The starting design was a helical minibinder of 76 residues, modelled with its third helix and the following loop against a patch of strands and loops on purine-nucleoside phosphorylase.

The target was: MNVLVSACLLGLKCRYDGKDNKSDELLKVISMGYNLIPVCPEQLGGLSTPRKHAEIIKGRVMNIDYEDVTENFIKGANEVLKLSKLYKTELAVLKERSPSCGFGEIYNGKFNNVLIKGNGICADLLFNNKIKIIGESLIKKYFRL

The binder began as: DYIERAFERAYRRGDPREMRQILRLARRRLSPKEYRPYRKAFVKFIMENEDVANYDEYLGDEANDADAEERREAAQ

Predicted structure:
């Protein structure tokens, strides 16, 4: 079974600050026979690593210098959807709170660490295309680790 | 400094059209490093202010083109 995964959760150093979000729980998911397809929608959209931190405000994605990177996020989201269709994925494990990958909760666009209800650009696109999304906090429960 | 005082006055008035005119002047007169804080302050204002309904018009203005700032720096 093919599963989309935020690449940073697999230990790839693709976070905006050049770090990872490695989840040891996903190593167990691999051993269960799942094929994990790593994606970083922000890199697929042409953004560098490292890059300036970004948040969503008024439907736009702005970095901390108020440069508009919305089109990069949309491009990357569409590339991820292409991979989803190519590999026929029905599940995505995405990094929580991310302006690209967050599902259900994102930051409010004021760079003040306040969460609001909402979806990142990629998460929203995948959700609207009938892909099930879970965050890293649900890996253990979902896969019954 | 005329640009600084004029921009601060426009900012206090909450007038994005006046700020945009001053920003266009600042882009012509200032180095990229001097100009960048004014651009950031303006874009932050229009994005965070609920009373600015036409923010897309301001975002499309050449004065707020972040790539132009980088192109000017690279050409030094």
């Amino acid at each position: 079974m093919n599963v989309l995964v935020s690449a940073c959760l697999l230990g790839l150093k693709c976070r905006y600050d050049g770090k990872d979000n490695k989840s040891d729980e996903l190593l167990k998911v691999i051993s269960m026979g799942y094929n994990l397809i790593p994606v970083c929608p922000e890199q697929l959209g042409g953004l560098s690593t490292p890059r300036k931190h970004a948040e969503i405000i008024k439907g736009r994605v702005m970095n901390i210098d108020y440069e508009d990177v919305t089109e990069n996020f949309i491009k990357g989201a569409n590339e991820v959807l292409k991979l989803s269709k190519l590999y026929k994925t029905e599940l995505a494990v995405l990094k929580e709170r991310s302006p690209s990958c967050g599902f259900g909760e994102i930051y409010n666009g004021k760079f003040n660490n306040v969460l609001i209800k909402g979806n990142g650009i990629c998460a929203d696109l995948l959700f609207n295309n009938k892909i099930k999304i879970i965050g890293e906090s649900l890996i253990k429960k979902y896969f019954r680790l | 400094d005329y640009i600084e005082r004029a921009f601060e006055r426009a900012y206090r008035r909450g007038d994005p059209r006046e700020m945009r005119q001053i920003l266009r002047l600042a882009r012509r007169r200032l180095s990229p490093k001097e100009y960048r804080p004014y651009r950031k302050a303006f874009v932050k204002f229009i994005m965070e202010n609920e009373d600015v309904a036409n923010y897309d018009e301001y975002l499309g203005d050449e004065a707020n083109d972040a790539d132009a700032e980088e192109r000017r720096e690279a050409a030094q």

Binder Met47 lay across target Ile57, Lys58, Arg60 and Met62. Neighbouring helix residues gathered around target Asp65 and Tyr66, while the binder's backbone hydrogen-bonded to target Lys58. All structures and binding outcomes here were computed, not measured. Each round changed the best design so far, which we'll call the template.

Round one changed binder valine 43, which rested against target Tyr66, to alanine. Due to this replacement, the predicted interaction was undermined, and valine stayed. The variant had no reliable placement, perhaps because the starting interface depended on that bit of nonpolar packing.

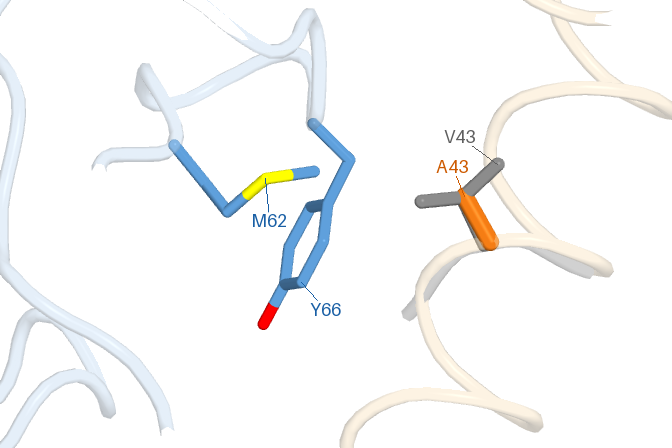
Valine 43 to alanine is shown near target Met62 and Tyr66, with the old side chain gray, the new one orange and target residues blue. Only one of the repeated predictions is pictured each time, with dashes for its possible hydrogen bonds; some don't hold up in repeat predictions, and the text doesn't count them.

Round two changed arginine 39 to histidine, lysine 44 to asparagine, methionine 47 to isoleucine and asparagine 49 to glutamate. On the target, these had respectively touched the backbone of Asp65 and Tyr66, Tyr66 again, the patch around Met62, and Lys58. If tested, the variant was expected to come out far behind the template. Its position was uncertain. Shorter or branched side chains may have fitted poorly, but no single replacement could be blamed.

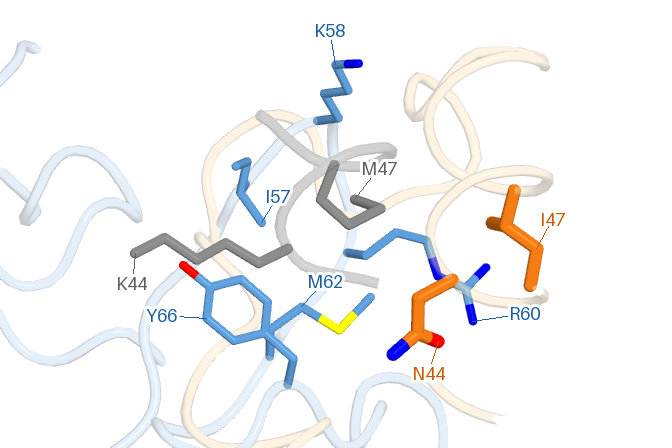
Methionine 47 to isoleucine and lysine 44 to asparagine are overlaid on the earlier pose, with target Ile57, Lys58, Arg60, Met62 and Tyr66.

Round three changed proline 32, a third-helix residue without lasting target contact, to phenylalanine. When phenylalanine went in, predicted affinity fell, so proline stayed. No dependable complex emerged, and the contacts did not explain the loss.

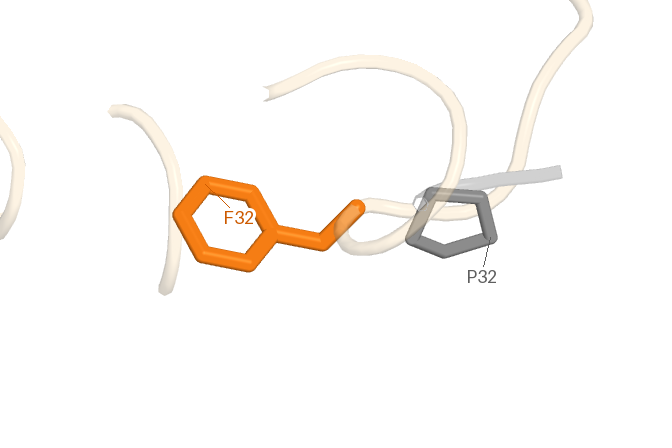
Proline 32 to phenylalanine is shown with no target residue close enough to draw.

Round four changed arginine 39 to glutamate, lysine 44 to threonine, methionine 47 to phenylalanine and glutamate 48 to arginine. The methionine had covered the target's strands, and the others had all touched target Tyr66. Due to these replacements, the modelled interaction was severely undermined, and they were dropped. The binder could not be placed reliably, plausibly because so much of its contact face changed in charge and shape.

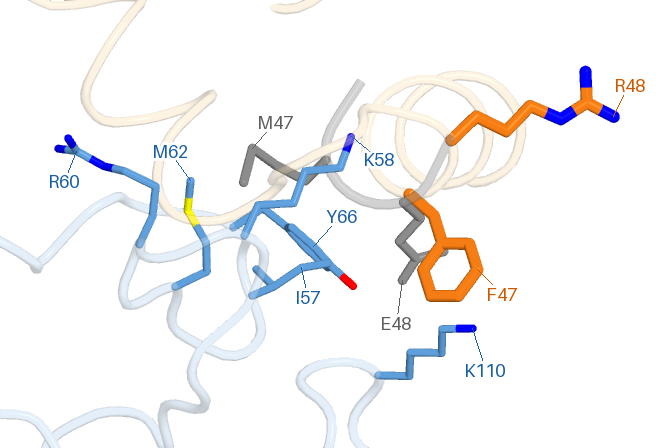
Methionine 47 to phenylalanine and glutamate 48 to arginine are overlaid on the earlier pose, with target Ile57, Lys58, Arg60, Met62, Tyr66 and Lys110.

Round five changed the binder's aspartate 65, in the fourth helix and without a regular target partner, to serine. In a test, it was expected to finish about level with the template, which stayed. Serine settled against target Glu67, apparently too small a contact to matter.

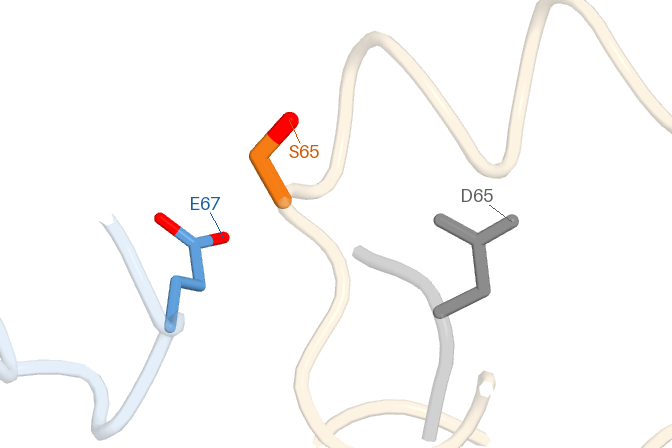
Aspartate 65 to serine is shown beside target Glu67, with the old binder overlaid on the new pose.

Round six changed lysine 40 to tyrosine. The lysine had leaned on target Asp65 and Tyr66 and formed a salt bridge with that aspartate. With tyrosine in the binder, predicted affinity fell sharply, and lysine was retained. No clear binding arrangement remained, probably because a neutral ring could not replace the charge pairing.

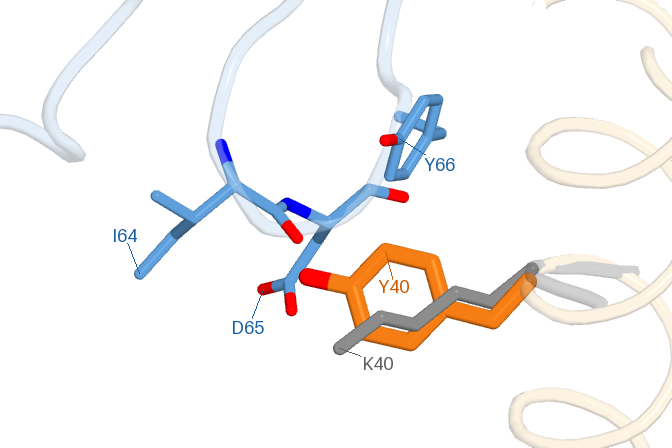
Lysine 40 to tyrosine is overlaid on the earlier pose, with target Ile64, Asp65 and Tyr66.

Round seven changed leucine 23 to valine and methionine 47 to phenylalanine. The leucine, in the second helix, had no stable target contact, while the methionine spanned the strand patch. The pair weakened the predicted interaction and was discarded. New contacts were uncertain, though a rigid ring may have followed that surface less well than flexible methionine.

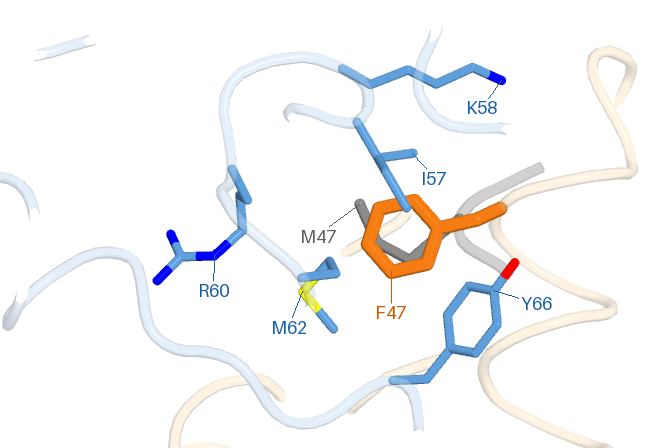
Methionine 47 to phenylalanine is shown with target Ile57, Lys58, Arg60, Met62 and Tyr66.

Round eight combined methionine 47 to phenylalanine, on that same patch, with valine 52 to leucine, alanine 66 to glutamate and glutamate 73 to arginine. The valine had grazed target Lys58, the alanine had grazed target Glu67, and the glutamate had no consistent partner. If tested, this set was expected to trail the template badly. It found no convincing position. Losing methionine may have been compounded by putting an acid near target Glu67.

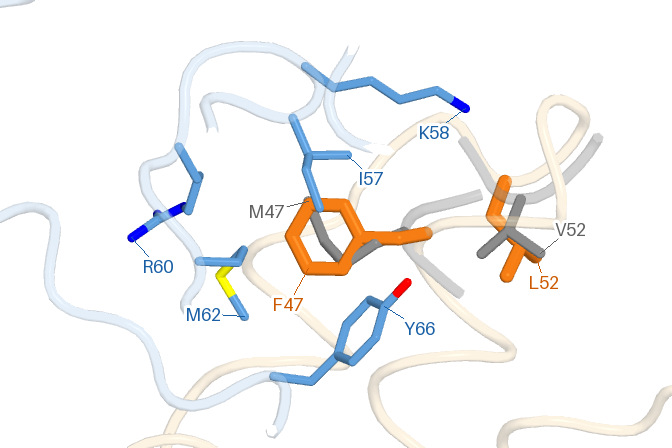
Methionine 47 to phenylalanine and valine 52 to leucine are shown with target Ile57, Lys58, Arg60, Met62 and Tyr66.

Round nine changed glutamate 48, hydrogen-bonded to target Tyr66, to glutamine, and alanine 66, brushing target Glu67, to glycine. When both went in, predicted affinity rose, and this became the template. Glutamine kept the hydrogen bond, nestled against target Tyr66 and Lys110, and bonded to the backbone of target Gly109. Glycine made no lasting contact. The amide's ability to donate hydrogen bonds offered a likely explanation, although neither replacement was tried alone.

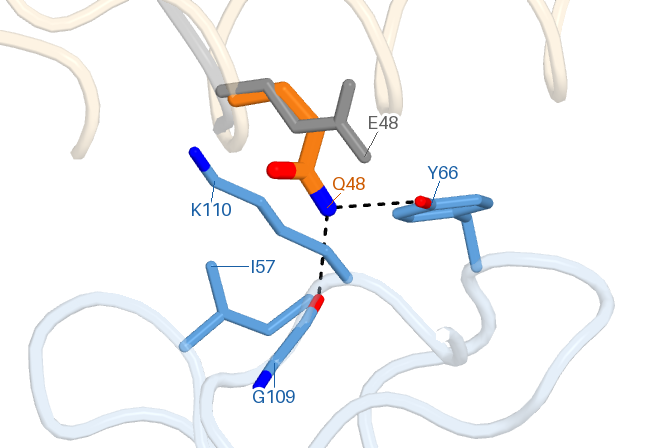
Glutamate 48 to glutamine is shown with target Ile57, Tyr66, Gly109 and Lys110.

Round ten changed lysine 44 to alanine, isoleucine 46 to methionine, methionine 47 to leucine and valine 52 to glutamine. The lysine had touched target Tyr66, the methionine had covered the strands, and the other two had bonded through their backbones to target Lys58. Due to this set, the computed interaction was greatly weakened, and the template stood. No trustworthy placement was found, possibly reflecting lost packing at binder positions 44 and 47.

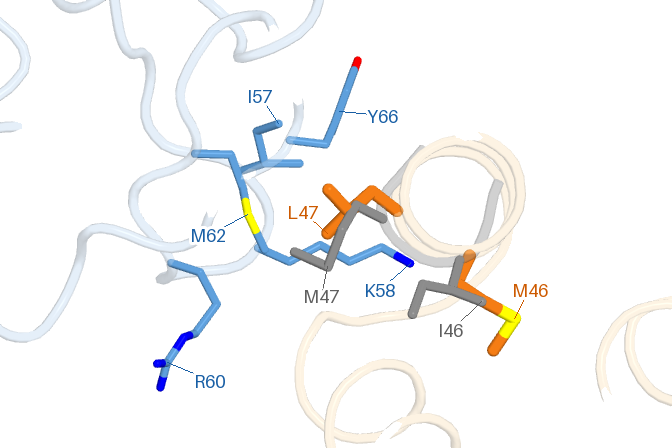
Methionine 47 to leucine and isoleucine 46 to methionine are overlaid on the earlier pose, with target Ile57, Lys58, Arg60, Met62 and Tyr66.

Round eleven changed tyrosine 55 to proline. This loop tyrosine had rested on target Lys58 and hydrogen-bonded to its backbone. The variant was predicted to come out ahead of the template, and it took over. Proline kept the packing without the hydrogen bond. Elsewhere, binder Met47 reached target Tyr66, and binder Ala63 formed a backbone-to-backbone hydrogen bond with target Asp68. Proline's restricted backbone may have shaped the loop for a better fit.

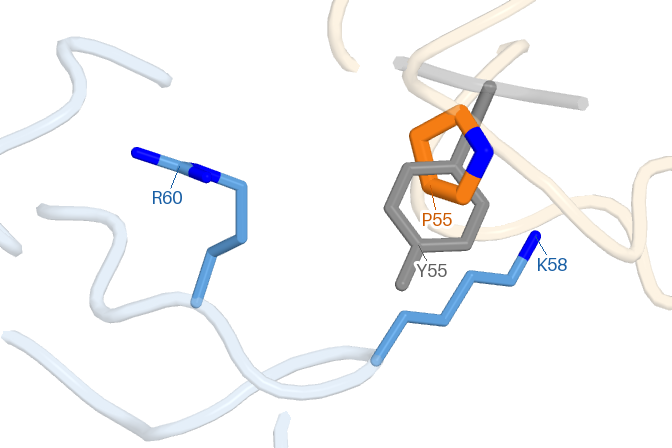
Tyrosine 55 to proline is shown with target Lys58 and Arg60.

Round twelve changed lysine 40 to asparagine, glutamate 50 to tyrosine, alanine 63 to aspartate and glycine 66 to tyrosine. The lysine had paired with target Asp65 and the alanine with target Asp68, while the others lacked regular partners. With these in the binder, predicted affinity fell steeply, and none was kept. The complex was poorly defined, and the missing salt bridge was one plausible cause.

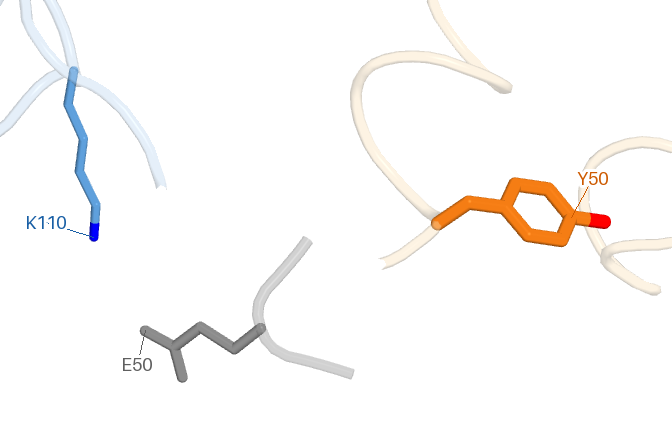
Glutamate 50 to tyrosine is overlaid on the earlier pose, with target Lys110.

Round thirteen changed valine 52, whose backbone bonded to target Lys58, to isoleucine, and asparagine 64, which skimmed target Asp68, to lysine. Due to the pair, the predicted interaction was reinforced, and both entered the template. Isoleucine preserved the backbone bond, while lysine sat near the similarly charged target Arg60, so the contacts did not account for the gain.

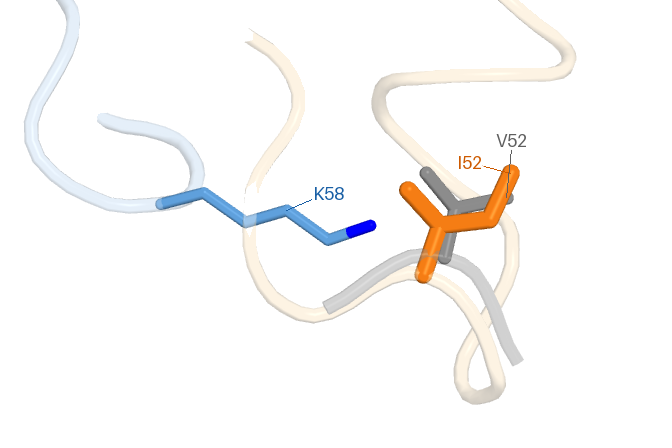
Valine 52 to isoleucine is shown with target Lys58.

Round fourteen changed alanine 53, lightly touching target Lys58, to lysine, and aspartate 67, close to the negative charge of target Glu67, to threonine. If tested, the variant was expected to run about level with the template, and it was set aside. Neither new residue held a target contact, and any relief of repulsion apparently brought no net benefit.

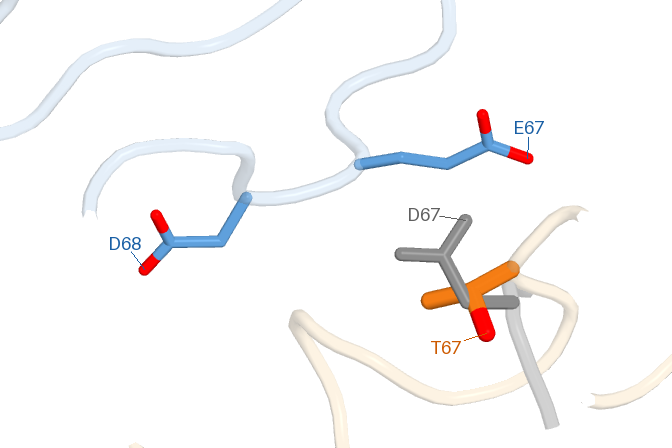
Aspartate 67 to threonine is shown with target Glu67 and Asp68.

Round fifteen changed tyrosine 38, which had no persistent target contact, to isoleucine, and asparagine 49, backbone-bonded to target Lys58, to aspartate. When these went in, predicted affinity roughly held, and the template was unchanged. Isoleucine found no partner, aspartate kept the bond, and binder Lys64 gained a salt bridge with target Glu71, which seemingly added little.

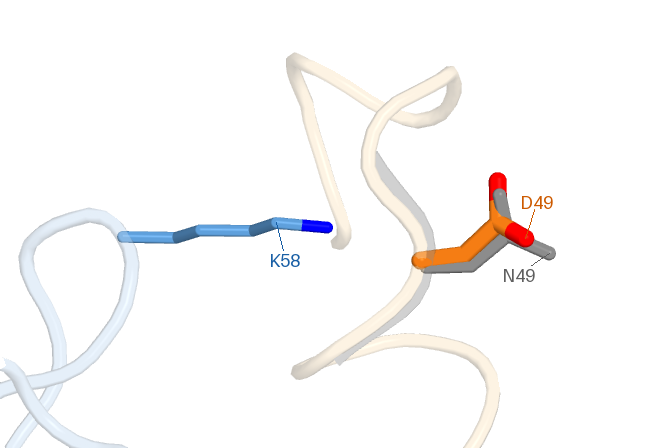
Asparagine 49 to aspartate is shown with target Lys58.

Round sixteen changed tyrosine 11 to leucine in the first helix and glutamate 34 to glutamine in the third. Neither original residue had steadily engaged the target. The pair left the modelled interaction essentially undisturbed and was not adopted. Binder Asp65 now lay near the like charge of target Glu67, but both new residues stayed off the interface, probably explaining the indifference.

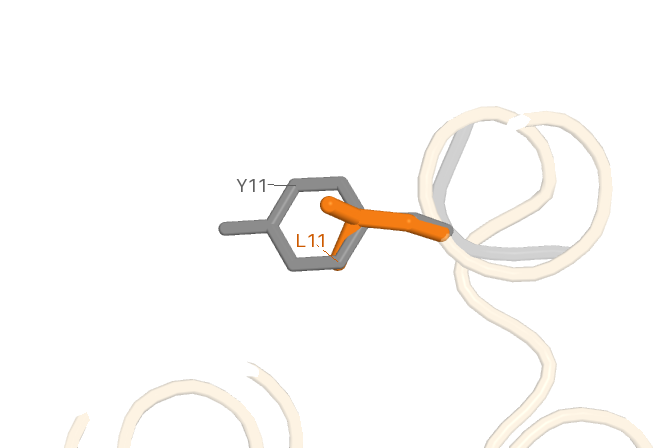
Tyrosine 11 to leucine is shown with no target residue close enough to draw.

Round seventeen changed asparagine 49 to aspartate alone, at the loop's backbone contact with target Lys58. It was expected to test about level with the template, so asparagine stayed. The hydrogen bond persisted, presumably because either residue could offer the same backbone.

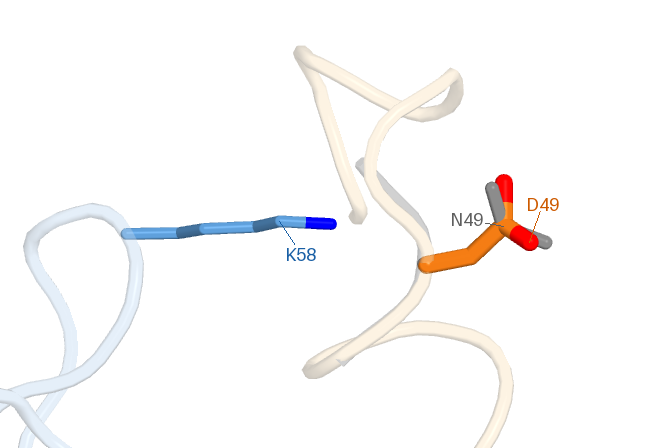
Asparagine 49 to aspartate appears beside target Lys58.

Round eighteen changed leucine 23 to alanine, tyrosine 38 to isoleucine, valine 43 to alanine and aspartate 56 to leucine. The first two lacked stable target contacts, the valine rested on target Tyr66, and the aspartate just reached target Arg60. When all four went in, predicted affinity rose, and they were carried forward. Binder Ala23 and Ile38 remained unengaged, Ala43 only brushed target Tyr66, and Leu56 lay against target Arg60. Leucine may have suited the arginine's nonpolar stretch, though its contribution was not isolated. Alanine 43, unfavorable alone in round one, was either tolerated or outweighed here.

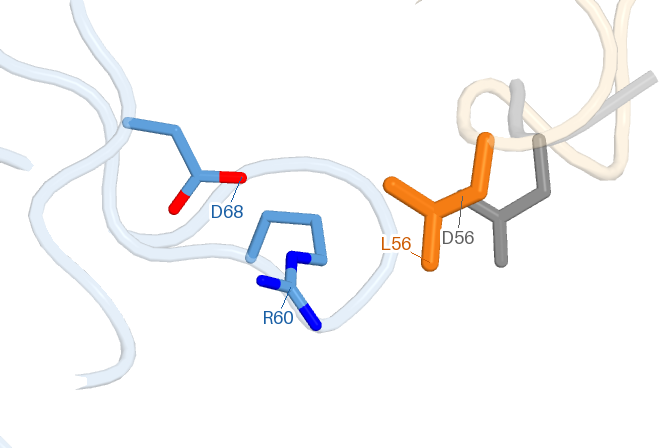
Aspartate 56 to leucine is shown with target Arg60 and Asp68.

That design was the best overall, with a confidently modelled interface and far better predicted binding than the start. It combined those four replacements with the earlier Gln48, Gly66, Pro55, Ile52 and Lys64. In its complex, binder Glu50 also formed a salt bridge with target Lys110, and the backbone of binder Gly66 bonded to target Glu67.

Its sequence was: DYIERAFERAYRRGDPREMRQIARLARRRLSPKEYRPIRKAFAKFIMQNEDIANPLEYLGDEAKDGDAEERREAAQ

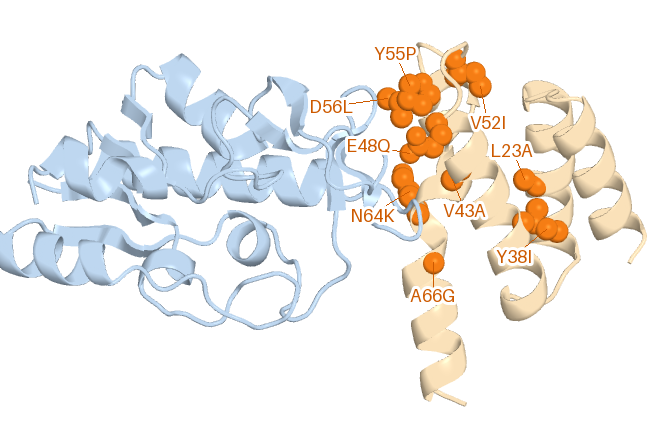
The whole final complex is shown with the target pale blue, the binder pale orange and side chains that differ from the start as orange spheres.

So what did this target want? The predictions favored a binder helix with flexible, nonpolar Met47 across target Ile57, Arg60 and Met62, and positive Lys40 beside target Asp65. Around target Tyr66, they favored long side chains able to pack or donate hydrogen bonds, supplied by binder Arg39, Lys44 and Gln48. Target Lys58 was held by the binder's backbone at positions 46, 47, 49 and 52. In the binder's loop, proline was favored at 55, as were nonpolar Ile52 and Leu56, although those two, like Gln48, arrived alongside other replacements. The predictions argued against removing the charge at binder position 40, putting a branched or aromatic side chain at 47 (tried only in combinations), exchanging Pro32 for phenylalanine, or trimming Val43 without other changes.